# Nanobody variants against elongation factor 1-beta

The target was elongation factor 1-beta from Thermococcus gammatolerans.

Target sequence: MSDYNMVAVVKVMPTDPEVNLDELEAKLKEVLPEKFGLAKVEREPIAFGLVALKFYVLAKDEEGYDLDQVLEAFRQVENVESAEVETVSRI

Starting nanobody, numbered sequentially along the chain: EVQLVESGGGLVQPGGSLTLSCAASGFTYDVLQMAWYRQAPGKKRELVAGILGTGTLEYDDSVKGRFTISRDNAKNSVYLQMNSLRAEDTAVYYCARLIRTPSGDFDYVWGQGTLVTVSS

Folding the sequences together gives this model.
Amino acid sequence: MSDYNMVAVVKVMPTDPEVNLDELEAKLKEVLPEKFGLAKVEREPIAFGLVALKFYVLAKDEEGYDLDQVLEAFRQVENVESAEVETVSRI
Amino acid sequence: EVQLVESGGGLVQPGGSLTLSCAASGFTYDVLQMAWYRQAPGKKRELVAGILGTGTLEYDDSVKGRFTISRDNAKNSVYLQMNSLRAEDTAVYYCARLIRTPSGDFDYVWGQGTLVTVSS
């Protein structure tokens, strides 16, 4: 069981506006390392029809919870232009 | 402001069962996690079970197969079904919610706790 004490917002930019966001979201959920909790996914319109996916990822402030694991996993998914940590908040 | 009130605690023999309830009242913003914690004498409070905002259920290894967390959105309530209770499950049980505040911060809201004693 996880005693989460951090929330990281990971912002994923699709490669183009025609990307199927439901399918992208499902794939990203699959590759999220199991040790992290997924609390919420939001969609944020950016511009020109492009919509970002914001993943609210629960983590711990301890070794083994390096957010680079999440970023590396997300960046390997097809139709991901970028994945970056937007914010990290302590609970 | 949301307020959480636990109920259902009591004295039970080893092998017995109890159902804990957590009723929420007041205004609620985004809820990221609903959880049960417990604190045994002389120990730190520890997470027992949780429901993430995405619906994922998580359990501490010591309670897997014996405890079940569930929710009833219509009653604004969260439950913990505890079966096959053992002496080491004796603790004060707290319900908690991780919320996103209106200012954009994240914080836990805690109930006052309900005592579970497992003893012959």

All structures, and each mutation's effect on binding, were computed rather than measured.

## L52F and E58I

Pairing L52F with E58I in CDR2 gave a far poorer predicted binder than the starting design, which served as the first reference. Binder L52 had rested against target G37, while binder E58 had lain against target M1 and Y4, hydrogen-bonding to the latter. The variant could not be placed reliably on the target. Added bulk, the loss of a polar group, or both may have been responsible.

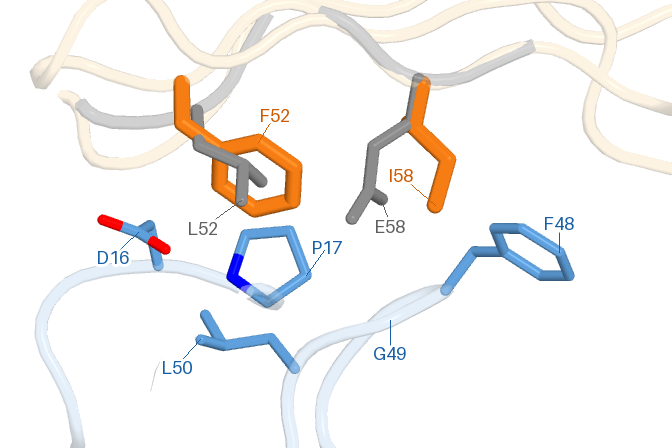
L52F and E58I, with the old binder laid onto the new pose, old side chains in gray, new ones in orange, and target D16, P17, F48, G49 and L50 in blue. Throughout, dashed lines are the polar contacts of just the one model drawn; the text goes by what most predictions agree on, which may be fewer bonds.

## Y59W

The CDR2 mutation Y59W underperformed the reference in silico by a wide margin. The tyrosine had only grazed target M1, and with tryptophan no dependable binding mode emerged. So marginal a contact did not explain the loss, although the larger ring may have fitted poorly within the nanobody itself.

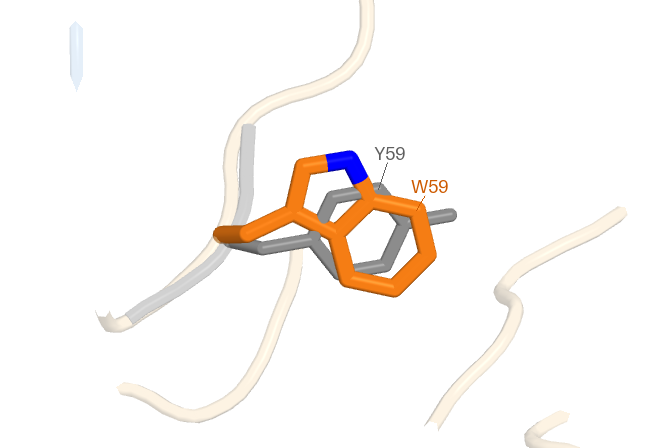
Y59W, with the old binder superimposed on the new pose.

## Y59I

Y59I performed about as well as the reference in silico and was not kept. Isoleucine skimmed target M1 just as tyrosine had. The position apparently needed neither an aromatic ring nor a hydroxyl, which pointed to size as the likelier problem with tryptophan.

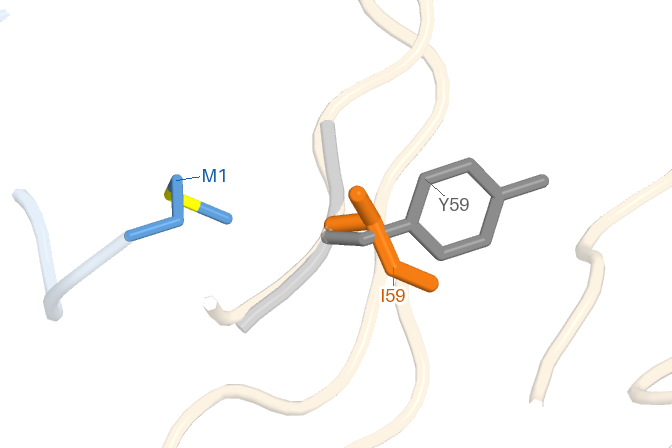
Y59I beside target M1.

## G53V

With G53V in CDR2, the nanobody became a much poorer predicted binder. The glycine had lightly touched A39, in a target strand, whereas the valine variant had no well-defined placement. A side chain branched at the beta carbon may have crowded this spot or disfavored a loop conformation open to glycine.

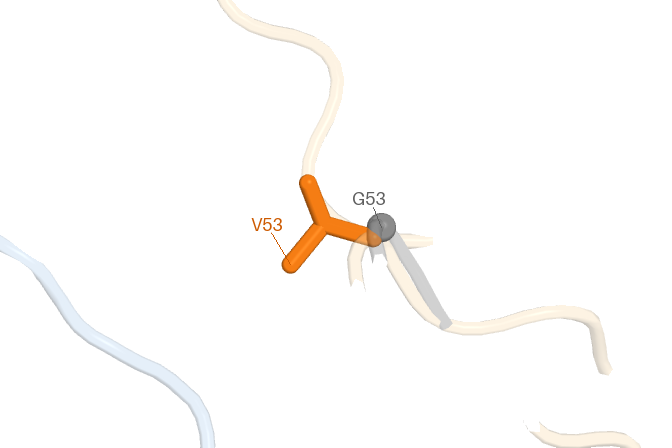
G53V, with the old binder overlaid on the new pose.

## E58I

On its own, E58I underperformed severely in silico. Isoleucine could not replace glutamate's hydrogen bond to target Y4, and the modelled complex was too uncertain to show whether any packing on target M1 and Y4 survived. This mutation thus sufficed for a large loss without L52F, suggesting that binder position 58 preferred a polar side chain.

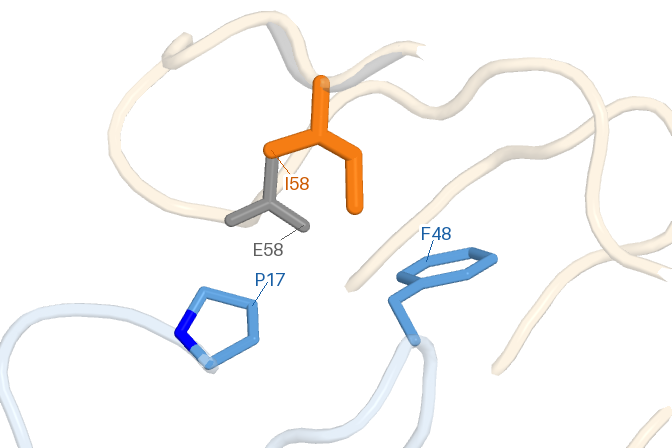
E58I with target P17 and F48, the old binder laid onto the new pose.

## E58K and R100E

Together, E58K in CDR2 and R100E in CDR3 made a slightly better predicted binder, which became the reference. Binder R100 had formed a salt bridge with target E42 and had packed against and hydrogen-bonded to target Y56, but it lay near the positive target K40. Glutamate reversed the arrangement, pairing with K40 while sitting near the negative E42. Binder K58 gave up the hydrogen bond to target Y4 and only brushed target Y4, E34 and F36. These trades did not clearly explain the gain, and neither mutation could be credited alone.

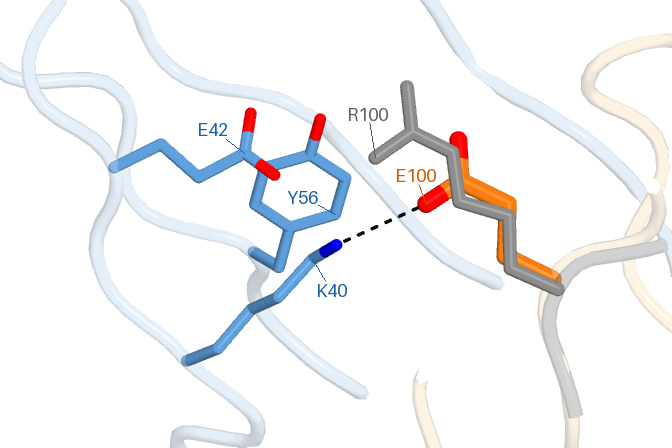
R100E among target K40, E42 and Y56.

## L98I

The CDR3 variant L98I was a far poorer predicted binder than the new reference. Leucine had packed against target I91, but its isomer yielded no trustworthy complex. Since the two are similarly hydrophobic, shape was the likely cause: branching nearer the backbone may have disturbed the packing or the base of the loop.

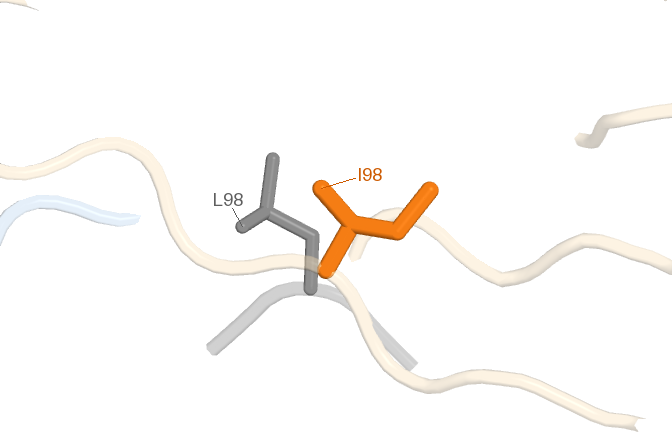
L98I, with the old binder superimposed on the new pose.

## G53D

G53D underperformed the reference in silico. Where glycine had hardly met target A39, aspartate made a backbone-to-backbone hydrogen bond with it. Binder L52 shifted from target G37 to L38 and A39, binder L32 reached target Y56, and binder E100 no longer lay close to target E42. These mostly favorable-looking changes did not account for the decline. As with valine, the loop may have paid a price for losing glycine.

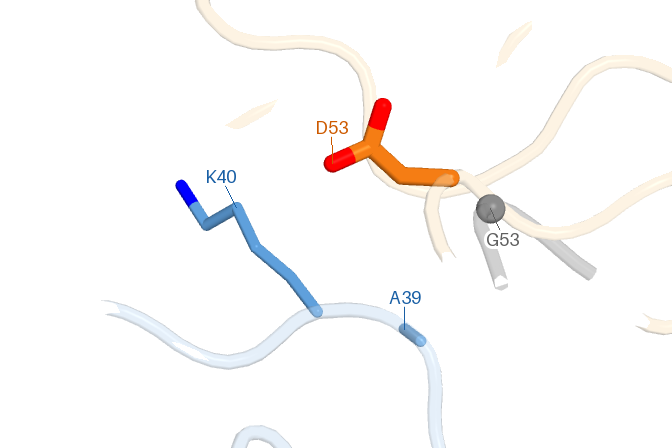
G53D next to target A39 and K40.

## G53T and Y108T

A much poorer predicted binder resulted from combining G53T in CDR2 with Y108T in CDR3. Binder G53 had grazed target A39 and binder Y108 had leaned on target I91, but the variant's contacts could not be read with confidence. Threonine is branched like valine, which had fared badly at position 53, and it has far less reach than tyrosine at position 108. Either change could have done the damage.

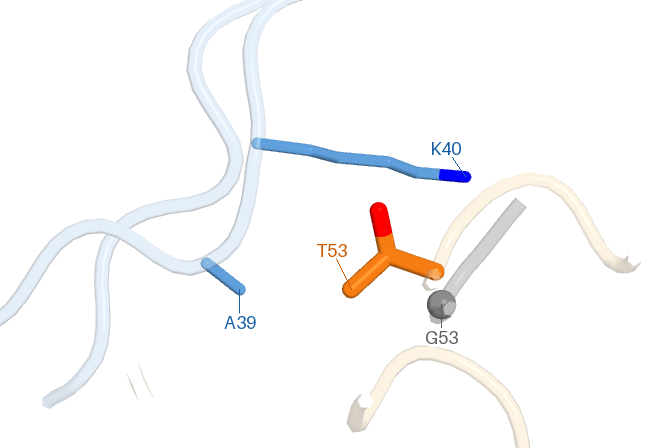
G53T with target A39 and K40, the old binder overlaid on the new pose.

## F106Y

F106Y, in CDR3, was probably a poorer predicted binder and was not carried forward. Phenylalanine had lain across target V7, Y56 and S89, all in strands. Tyrosine kept V7 and S89 but lost Y56, while binder G53 gained a backbone hydrogen bond with target A39. The added hydroxyl may have nudged the ring away from its best fit.

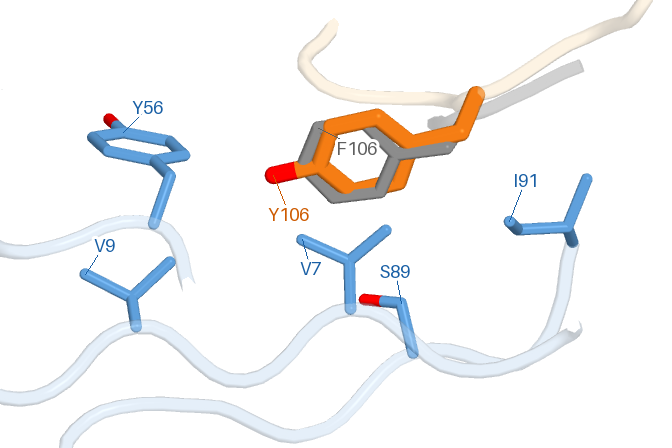
F106Y with target V7, V9, Y56, S89 and I91.

## L52D

In silico, the CDR2 mutation L52D greatly underperformed the reference. Leucine had covered target G37, and with aspartate the model settled on no credible arrangement. A glycine in a strand leaves room for a partner's nonpolar side chain to approach closely, and burying a charge there would plausibly be costly.

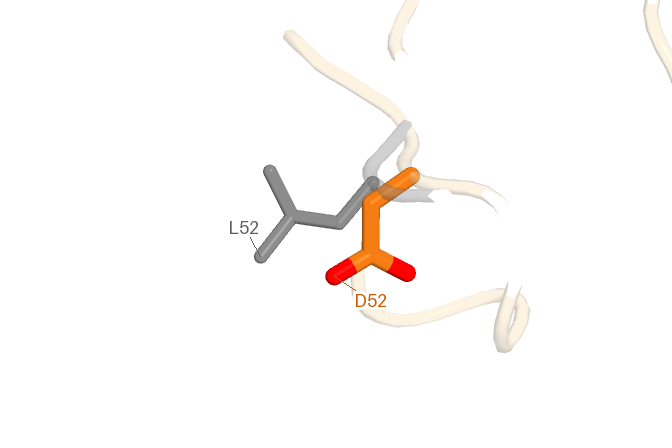
L52D, with the old binder laid onto the new pose.

## Q33F

Q33F in CDR1 outperformed the reference in silico by a large margin and was carried forward alongside E58K and R100E. Glutamine had scarcely reached target Y4 and L58, whereas phenylalanine packed against both. Binder L52 and L98 also came into contact with target L58, and L52 with target L38. The ring seemed to complete a hydrophobic cluster around target L58, filling space that the polar amide had used poorly.

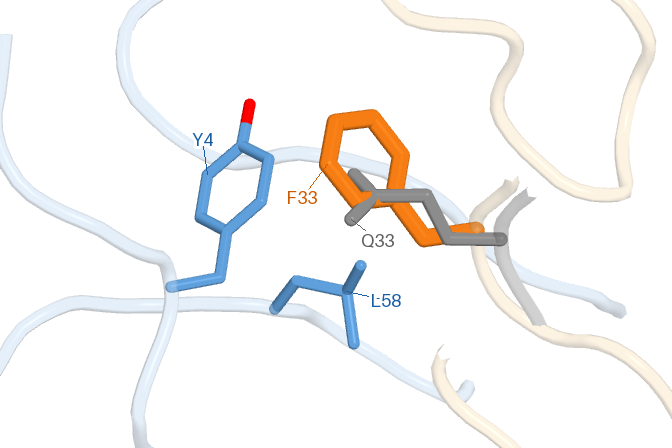
Q33F with target Y4 and L58.

## F33Y and L98F

The variant carrying F33Y in CDR1 and L98F in CDR3 was a poorer predicted binder than the updated reference. Binder Y33 still met target Y4 and L58, and binder F98 added target Y4 and V7 to leucine's contacts with L58 and I91. Binder L32, L52 and K58 picked up target K40, Y4 and M1, respectively. However, binder L32 lost target V7, and binder F106 lost target Y56 and I91. The extra bulk may have displaced well-seated neighbors, though the two mutations' effects could not be separated.

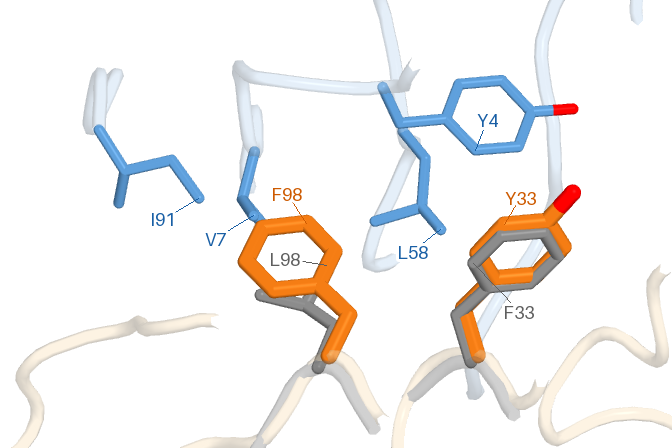
L98F and F33Y with target Y4, V7, L58 and I91.

## F106W

With F106W, the nanobody underperformed in silico. In the reference, this CDR3 phenylalanine touched target V7, Y56, S89 and I91, and tryptophan kept the first three while exchanging I91 for V9. Taken with the less certain tyrosine result, this suggested that the patch suited a compact, wholly nonpolar ring.

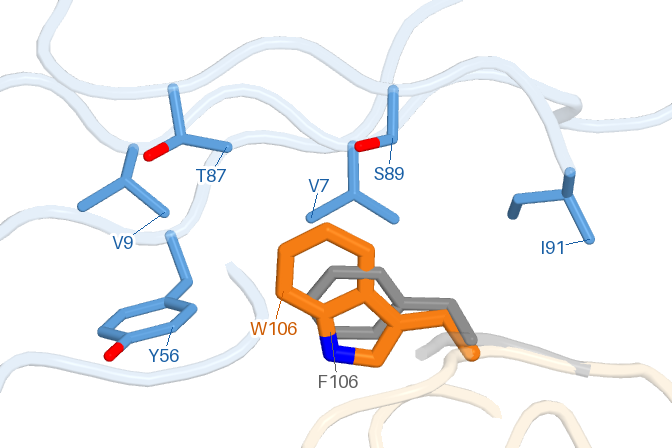
F106W among target V7, V9, Y56, T87, S89 and I91.

## K58W

K58W in CDR2 produced a far poorer predicted binder. In the current reference, the lysine donated a hydrogen bond to the backbone of target E34, while the tryptophan variant had no reliable docking geometry. Like isoleucine before it, a largely nonpolar residue appeared ill-suited to a position that had accommodated flexible, polar ones.

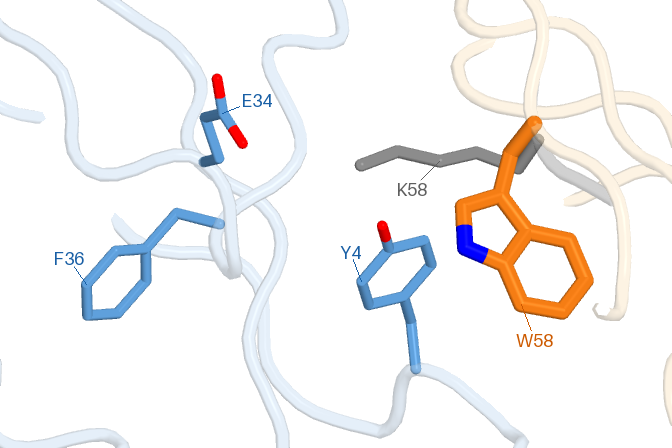
K58W with target Y4, E34 and F36.

## E100Q

The CDR3 mutation E100Q left predicted binding about the same, so glutamate stayed. The salt bridge to target K40 became a hydrogen bond, and D60 in the binder framework gained a hydrogen bond to the backbone of target M1. A neutral partner for K40 apparently served about as well as a charged one.

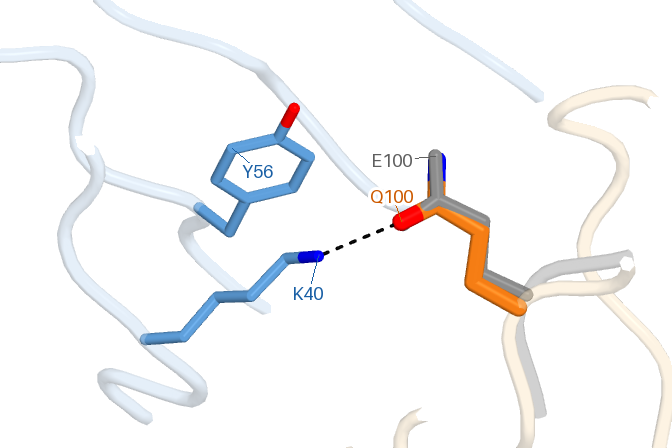
E100Q beside target K40 and Y56.

## K58Q

K58Q slightly outperformed the reference in silico and was kept. In place of lysine's bond to the backbone of target E34, glutamine packed against target Y4 and hydrogen-bonded to it, much as the original glutamate had. Binder F106 lost its contact with target I91. The renewed hold on Y4 may have narrowly outweighed that loss.

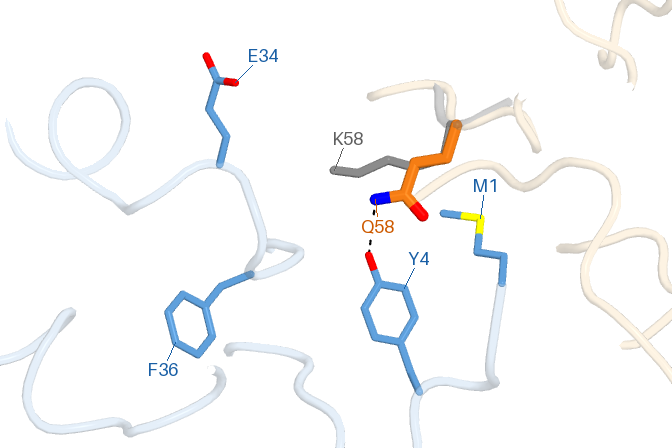
K58Q with target M1, Y4, E34 and F36.

## Q33F, E58Q and R100E together

The best design overall carried Q33F, E58Q and R100E relative to the start. It was a far better predicted binder than the starting nanobody, and its interface was modelled with confidence.

Final sequence: EVQLVESGGGLVQPGGSLTLSCAASGFTYDVLFMAWYRQAPGKKRELVAGILGTGTLQYDDSVKGRFTISRDNAKNSVYLQMNSLRAEDTAVYYCARLIETPSGDFDYVWGQGTLVTVSS

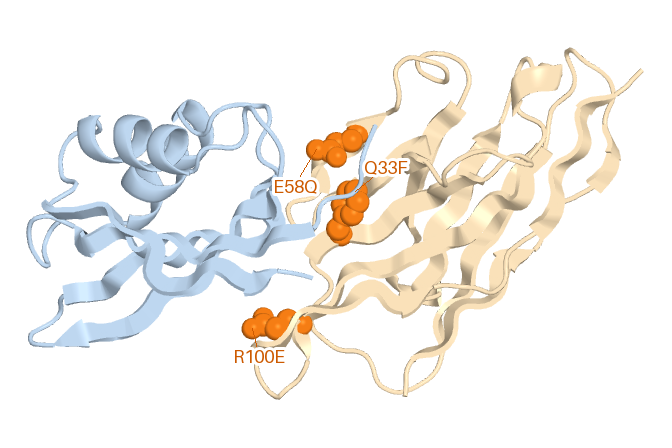
The whole final complex, with the target in pale blue, the binder in pale orange and the side chains of Q33F, E58Q and R100E as orange spheres.

The predictions favored closely fitted hydrophobic cover over the target's strands and adjoining loops. Binder F33, against target Y4 and L58, brought the only large gain. Around it, binder L52 lay on target G37 and L58, L98 on target L58 and I91, and F106 on target V7, Y56 and S89. Binder Y108 met target I91 and the backbone of Y4, but was never changed alone.

Polar side chains were favored at two other binder positions: a flexible hydrogen-bonding residue at 58, preferably glutamine facing target Y4, and glutamate or glutamine at 100 facing target K40. Further modelled support came from untested binder residues: D30 paired with target K40, L32 touched target V7 and A39, T54 bonded to the backbone of target L38 and A39, and framework Y37 and L47 met target D3 and M1, respectively.

The predictions argued for keeping binder G53 and for avoiding aspartate at 52, isoleucine or tryptophan at 58, tryptophan at 59 and isoleucine at 98. Less strongly, they disfavored enlarging 33 and 98 together, and replacing F106 with tryptophan or, probably, tyrosine.